The target is bacterial ribonuclease HII: MPDGGWEDLVAQDFVGGPSCLVVGVDEVGRGALAGPVTAACVVFPPPVARFAGFGIGDSKSISREKREALSRWITENALHTAFGWASVEEIEQLNIRGATLLSMKRAVRTLPGSLFSDHGVLLALDGMDRLPDCPFPQRAIVGGDREILSIAAASILAKVARDRYMAEIDSLSPEYRFRTHKGYGTEEHREAIRRHGLSRHHRALFCRKALGL

The starting design is this minibinder: MSKSEKQTIEMLKTIVRRLSKRLYSRLGLDVKKVHIPDDMSGAQLVDRQMALEQALDKIDPWGKND

Co-folded model of the target and the binder:
């Protein structure tokens, strides 16, 4: 369970004094056959450790209701939250790795400019990749959603936001049942693709590979 | 509409408004004319955000000018 200690120690080590803030960044939807990739940012006010112990870190094992309650709590207690999105078309144009980085960059860009002008900032990104041409200090952290409180919080926000988007497009194309599988390649989803073909929401190259087309 | 869903919509409206104002400012347009319709769904707001993001990628890639 992440305890906020990493963020608080890192803030001490980066020059600029006690005003250094950590921006936790994570994404969801990389492996799906349909829908966008969604990234989120979370910035907690220091000391970040005081937000530990409220259930952040259990995102994969908790109920939808618990995840939504945590999402509300994070939004109410964070200094800033933000989202970034990469479309199906952009996933096709850039590949999934590039589209994921684009979604993370966009989440960071939506943060208010005053955050960057008033504070030192360190981006803490889940995964192996750093944002190209980024003017801010950054750390890519494999398994960061398990170890870093701000990244775990971002994971929760991204999951809730993407699931809602998938539920809304389900109303537009109910034959695929996006509300249930969130665009991932379940047996139900693959069978719907075989029956109805690809919709505009489908990542065509992913679907060809997954279905052996 | 749940409390969590309403909160997400308000977050998306805030983002869309911020990005719209940035785009207007960078294009020399009057930021006071930015308007976000009250009845947009979450998905419509996400689609609007993606369109704004695509425009901003070229002219304000890191959003340093609020």
């Amino acid at each position: 369970m992440p305890d906020g200690g990493w963020e608080d120690l890192v803030a001490q080590d980066f020059v600029g004094g006690p005003s250094c803030l950590v921006v936790g960044v994570d994404e969801v939807g990389r492996g799906a056959l349909a829908g966008p990739v969604t990234a989120a940012c979370v910035v907690f006010p220091p000391p970040v450790a005081r937000f530990a112990g409220f259930g952040i870190g259990d995102s994969k094992s908790i109920s939808r209701e618990k995840r939504e309650a945590l999402s509300r709590w994070i939004t109410e207690n964070a200094l800033h939250t933000a989202f970034g999105w990469a479309s199906v078309e952009e996933i096709e144009q850039l590949n999934i790795r590039g589209a994921t980085l684009l979604s993370m960059k966009r989440a960071v860009r939506t943060l208010p400019g005053s955050l960057f002008s008033d504070h030192g900032v360190l981006l803490a990104l889940d995964g192996m990749d750093r944002l190209p041409d980024c003017p801010f200090p950054q750390r890519a952290i494999v398994g960061g959603d398990r170890e870093i409180l701000s990244i775990a919080a971002a994971s929760i926000l991204a999951k809730v936001a993407r699931d809602r988007y998938m539920a809304e497009i389900d109303s537009l194309s109910p034959e695929y049942r996006f509300r249930t599988h969130k665009g991932y390649g379940t047996e139900e989803h693959r069978e719907a693709i075989r029956r109805h073909g690809l919709s505009r929401h489908h990542r065509a190259l992913f679907c060809r590979k997954a279905l052996g087309l | 509409m749940s409390k969590s869903e309403k909160q997400t919509i308000e977050m998306l409206k805030t983002i869309v408004r911020r990005l719209s104002k940035r785009l207007y400012s960078r294009l020399g347009l009057d930021v006071k004319k930015v308007h976000i319709p009250d009845d947009m769904s979450g998905a419509q707001l996400v689609d609007r955000q993606m369109a704004l993001e695509q425009a901003l990628d070229k002219i304000d890639p890191w959003g340093k000018n609020d």

All structures and changes in binding described here are computed, not measured.

The binder's Gly42, in its second helix, makes a backbone hydrogen bond to the target's Glu168. Does a candidate with leucine in place of Gly42 outperform the starting design?

Prediction: Yes, and it becomes the running best. Leucine keeps the bond and packs against the target's Arg164 and Tyr165, probably filling space that glycine leaves empty.

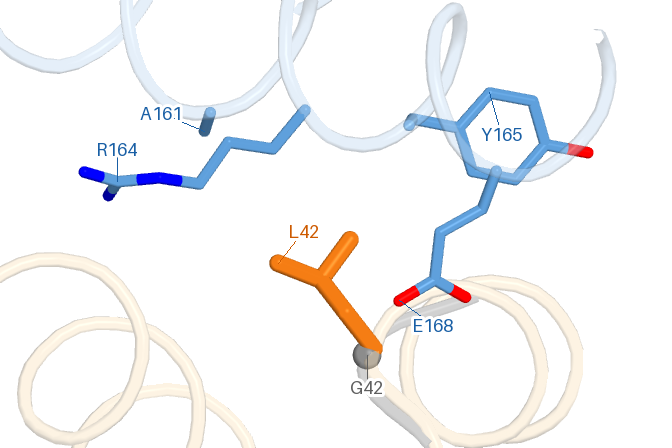
Leucine (orange) in place of Gly42 (gray), with the target's Arg164, Tyr165 and Glu168 (blue). Only one of the repeated predictions is pictured each time, with dashes for its possible hydrogen bonds; the text goes by what most predictions agree on, which may be fewer bonds.

In the binder's first helix, Arg22 hydrogen-bonds to the backbone of the target's Arg109 and Leu111. With lysine in place of Arg22, is binding more or less avid than in the running best?

Prediction: Less avid. Lysine only grazes Arg109. It keeps the charge, but apparently cannot match the reach and multiple hydrogen-bond donors of arginine.

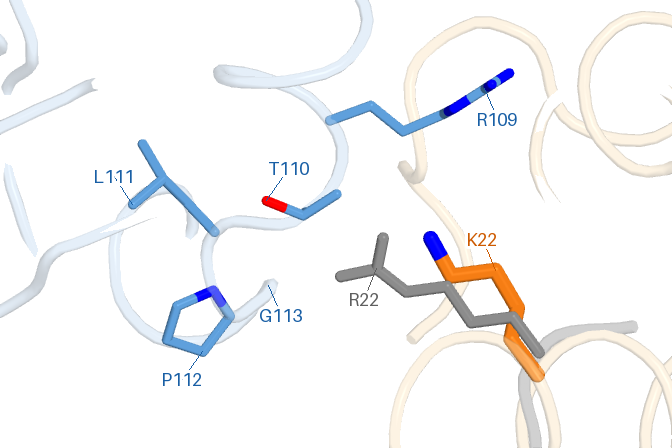
Lysine in place of Arg22, with target residues Arg109 to Gly113.

The backbone of Leu56, in the binder's second helix, hydrogen-bonds to the target's Arg109. How does glutamate in place of Leu56 alter the interaction?

Prediction: It is diminished. Glutamate rests against Arg109 without forming a salt bridge, and the backbone bond disappears. Leucine may help hold this stretch in position.

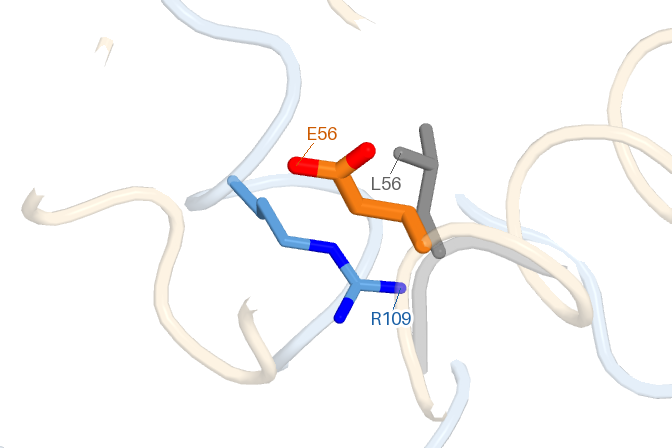
Glutamate in place of Leu56, with the target's Arg109.

Leu12, in the binder's first helix, packs against the target's Phe83. Does threonine in place of Leu12 improve on the running best?

Prediction: No, performance is on par. The smaller threonine hardly reaches Phe83, but the binder's Thr8 now touches that ring, which may compensate.

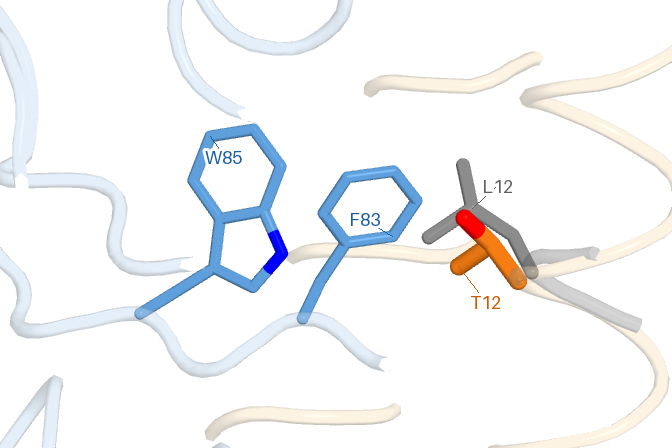
Threonine in place of Leu12, with the target's Phe83 and Trp85.

The binder's Asp57, in the second helix, forms salt bridges with the target's Arg106 and Arg109, though it lies near the like-charged Glu90. Does phenylalanine in place of Asp57 give more or less avid binding?

Prediction: Far less avid. The ring lies against the target's Lys105, and both salt bridges vanish. This basic patch seems to need an acidic partner.

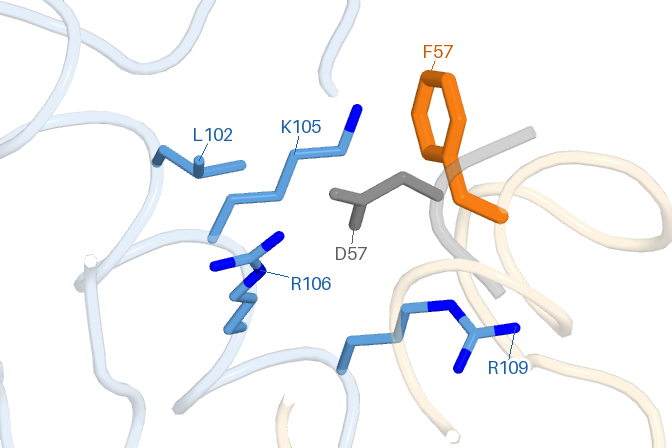
Phenylalanine in place of Asp57, with the target's Lys105, Arg106 and Arg109.

From the binder's first helix, Met11 contacts the target's Thr75 and Phe83. What does lysine in place of Met11 do to the interaction?

Prediction: It is essentially unaltered. Lysine still packs on Phe83 and hydrogen-bonds to the target's Thr81, so its long chain and polar tip plausibly make an even trade.

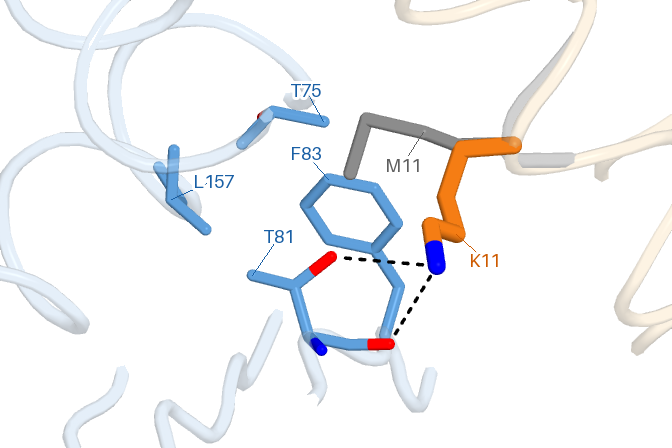
Lysine in place of Met11, with the target's Thr75, Thr81 and Phe83.

Glu53, in the binder's second helix, packs against the target's Arg106 and holds Arg109 through a salt bridge and a backbone hydrogen bond. Does leucine in place of Glu53 outperform the running best?

Prediction: No, it underperforms. Leucine touches both arginines but loses both polar links, suggesting that packing cannot replace the charge.

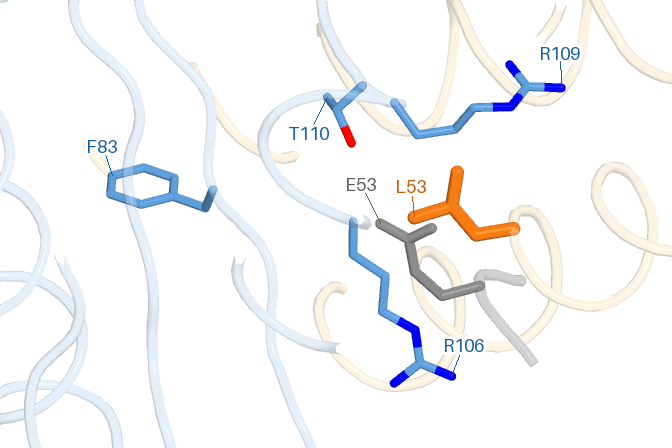
Leucine in place of Glu53, with the target's Arg106 and Arg109.

The binder's last residue, Asp66, hydrogen-bonds to the backbone of the target's Gly113. Is a candidate with methionine in place of Asp66 more or less avid?

Prediction: Equally avid. Methionine instead settles against the target's Val108, Arg109, Phe116 and Phe136. The tail may be flexible enough to suit either arrangement.

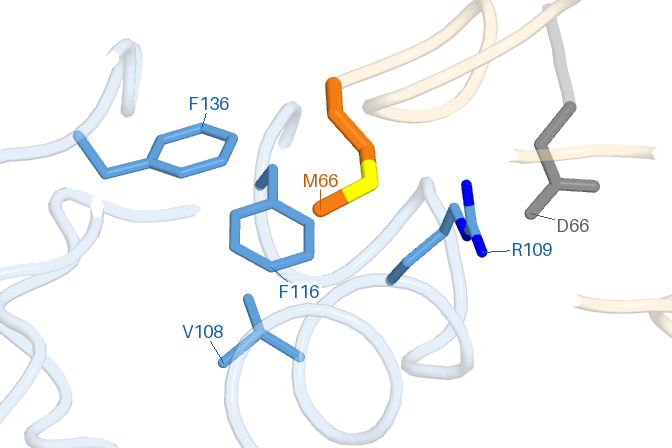
Methionine in place of Asp66, with the old binder laid onto the new pose and the target's Val108, Arg109, Phe116 and Phe136.

Ala43, in the binder's second helix, touches the target's Tyr165 and Glu168, with a backbone hydrogen bond to the latter. How does lysine in place of Ala43 affect the interaction?

Prediction: It stays about the same. Lysine keeps those contacts and reaches the target's Ile169 and Leu172, but its charge approaches the target's Arg200, perhaps cancelling the gain.

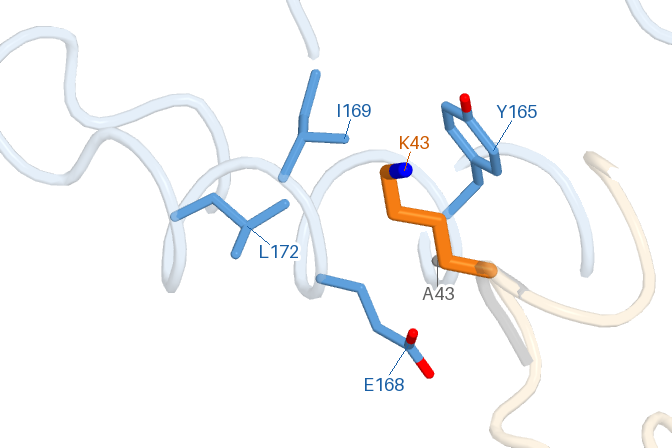
Lysine in place of Ala43, with the target's Tyr165, Glu168, Ile169 and Leu172.

The binder's Glu53 pairs with the target's Arg109 and lies against Arg106. Does valine in place of Glu53 beat the running best?

Prediction: No, it falls short. Like leucine, valine contacts both arginines without the salt bridge, again pointing to the missing negative charge.

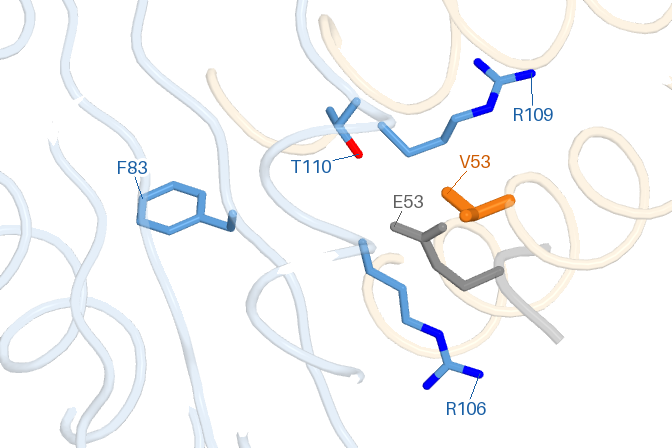
Valine in place of Glu53, with the target's Arg106 and Arg109.

Val46, in the binder's second helix, packs against the target's Trp85 and Tyr165. With aspartate in place of Val46, is binding more or less avid?

Prediction: Far less avid, and no reliable bound arrangement emerges. The likely cause is the cost of burying a charge against two aromatic rings.

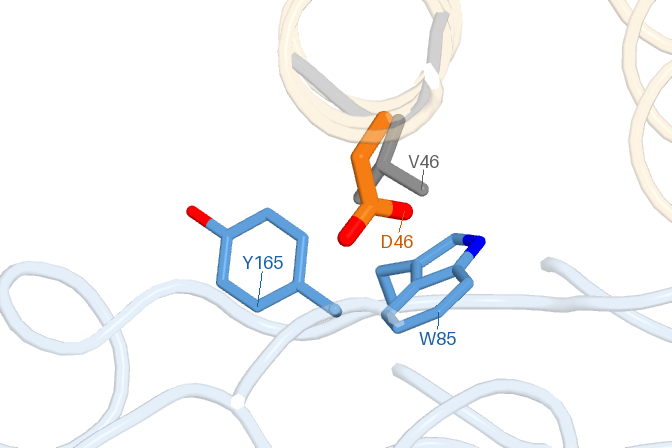
Aspartate in place of Val46, laid onto the earlier design's pose, with the target's Trp85 and Tyr165.

Ser41, in the loop before the binder's second helix, hydrogen-bonds to the target's Glu168. How does threonine in place of Ser41 change the interaction?

Prediction: It is effectively unchanged. Threonine also carries a hydroxyl and keeps the bond, while its extra methyl appears to add little.

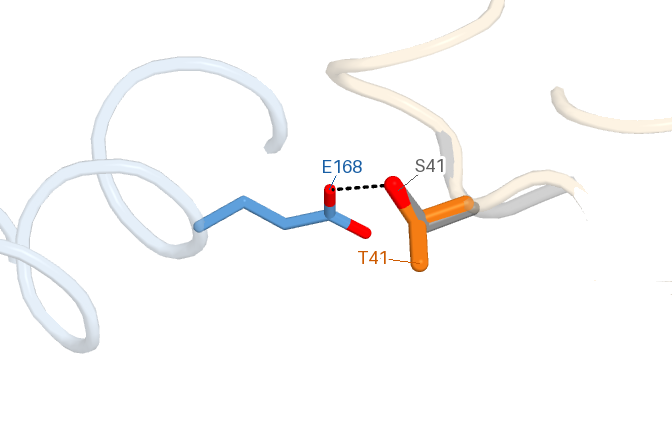
Threonine in place of Ser41, with the target's Glu168.

Asp47, in the binder's second helix, hydrogen-bonds to the target's Tyr165. Does threonine in place of Asp47 outperform the running best?

Prediction: No, the two are comparable. Threonine makes no lasting contact with the target, which suggests that this bond contributes little.

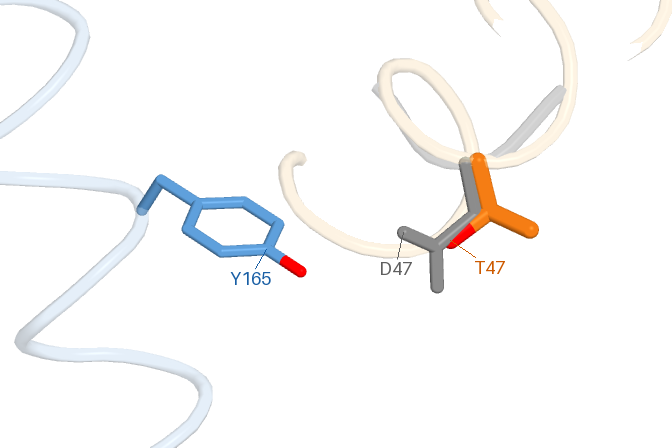
Threonine in place of Asp47, with the target's Tyr165.

In the binder's first helix, Thr8 hydrogen-bonds to the target's Arg164. Does isoleucine in place of Thr8 make binding more or less avid?

Prediction: More avid, and this candidate becomes the running best, carrying Leu42 with it. Isoleucine packs against the target's Val160, while the binder's Ser2 picks up a hydrogen bond to Arg164 and its Ser4 shifts from Arg164 to Glu68. The new nonpolar contact probably helps, and Arg164 still has a polar partner.

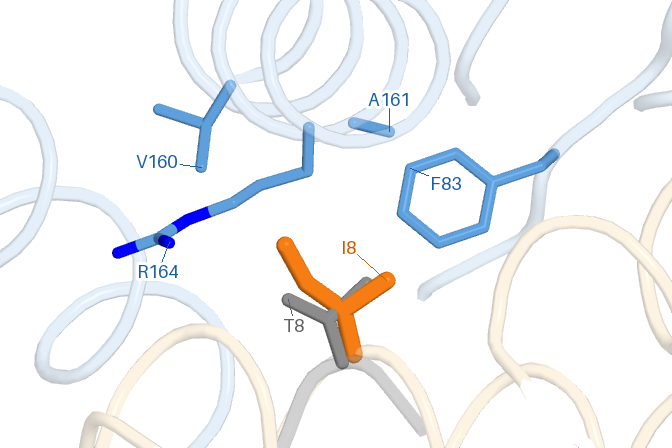
Isoleucine in place of Thr8, with the target's Phe83, Val160 and Arg164.

The binder's Glu53 still forms its salt bridge with the target's Arg109, beside Arg106. What does tryptophan in place of Glu53 do to the interaction?

Prediction: It is weakened. The large ring contacts both arginines and the target's Thr110, but the salt bridge goes, as do some first-helix contacts. Uncharged side chains of differing sizes all fall short here, so charge is the likeliest explanation.

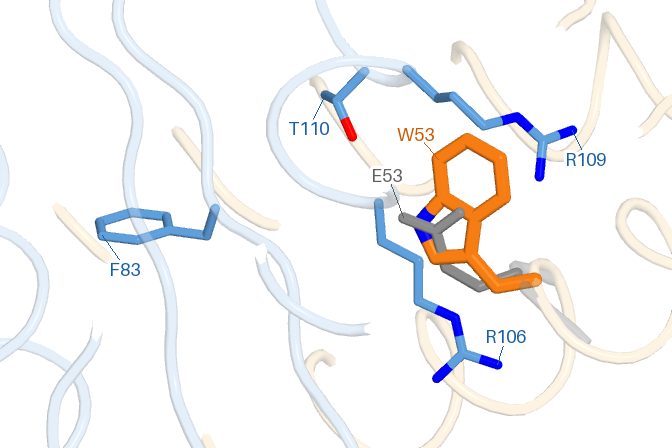
Tryptophan in place of Glu53, with the target's Arg106, Arg109 and Thr110.

Ser4, early in the binder's first helix, touches and hydrogen-bonds to the target's Arg72 and Glu68, the latter through its backbone. Does glutamate in place of Ser4 improve on the running best?

Prediction: No, performance is level. Glutamate still touches both residues, but loses the hydrogen bonds and sits near the like charge of Glu68. The contacts do not explain why this costs so little.

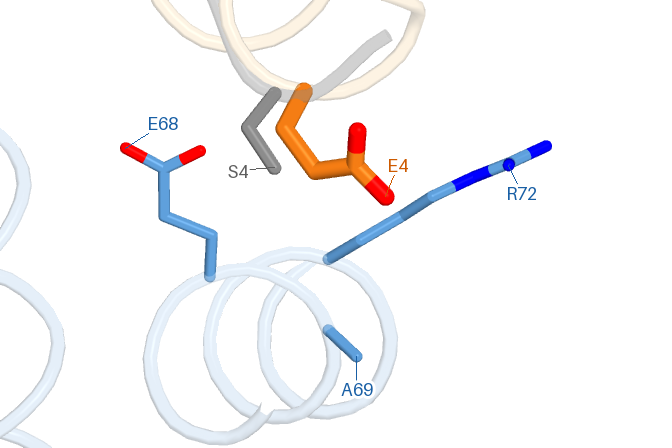
Glutamate in place of Ser4, with the target's Glu68 and Arg72.

The binder's Leu56 meets the target's Arg109 through a backbone hydrogen bond. With glycine in place of Leu56, is binding more or less avid?

Prediction: Less avid. Glycine keeps no stable contact with the target. As with glutamate, the backbone bond is lost, suggesting that the leucine side chain supports the local shape of the binder.

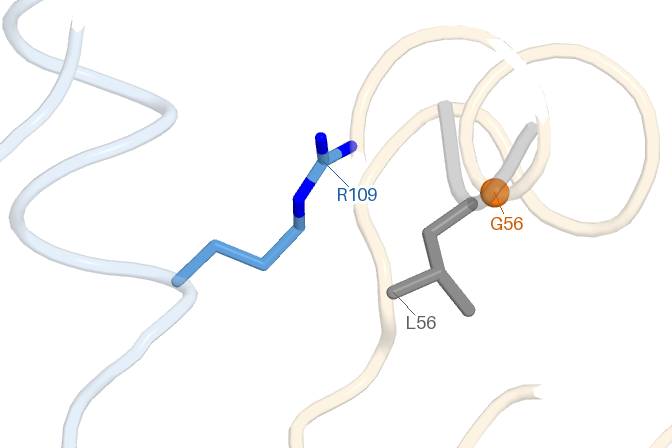
Glycine in place of Leu56, with the target's Arg109.

The binder's Asp47 retains its hydrogen bond to the target's Tyr165. How does leucine in place of Asp47 alter the interaction?

Prediction: It makes no real difference. Leucine just brushes Tyr165 and, like threonine, implies that the bond is dispensable.

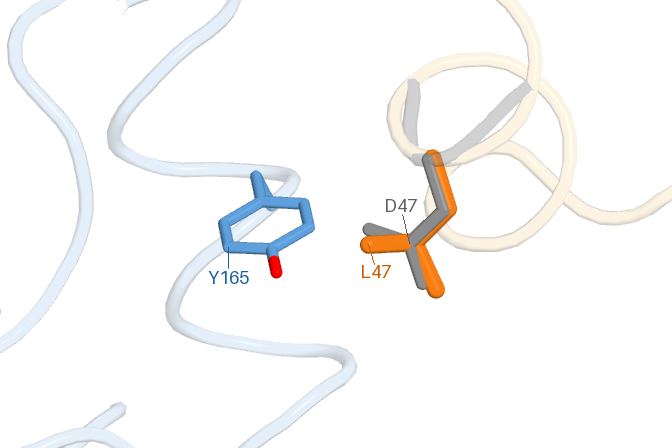
Leucine in place of Asp47, with the target's Tyr165.

The best design overall carries two mutations, leucine in place of Gly42 and isoleucine in place of Thr8, and is predicted to bind better than the starting design: MSKSEKQIIEMLKTIVRRLSKRLYSRLGLDVKKVHIPDDMSLAQLVDRQMALEQALDKIDPWGKND

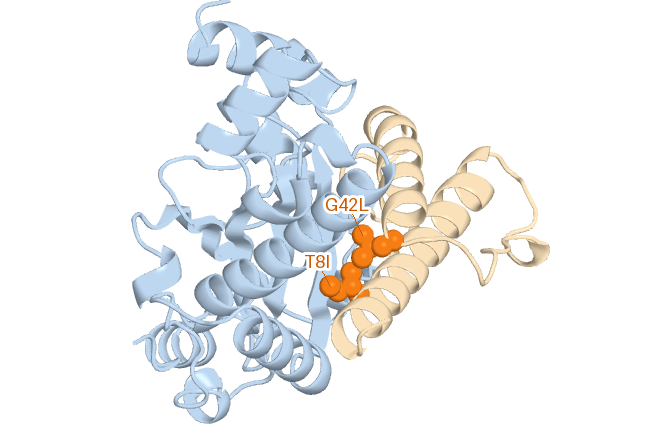
The final complex, with the target in pale blue, the binder in pale orange and the side chains of Ile8 and Leu42 as orange spheres.

What does this target want from a binder?

The predictions favor nonpolar side chains along the target surface formed by Trp85, Val160, Arg164 and Tyr165, supplied by the binder's Ile8, Leu42 and Val46. Facing the target's Arg106 and Arg109, they favor the acidic Glu53 and Asp57, with Leu56 apparently keeping the backbone in place. They also favor arginine at binder position 22, where it bonds to the target's backbone.

Binder positions 4, 11, 12, 41, 43, 47 and 66 tolerate the mutations tried, with no predicted gain. The changes to avoid, by these predictions, are above all aspartate at 46 and phenylalanine at 57, followed by nonpolar residues at 53, lysine at 22, and glutamate or glycine at 56.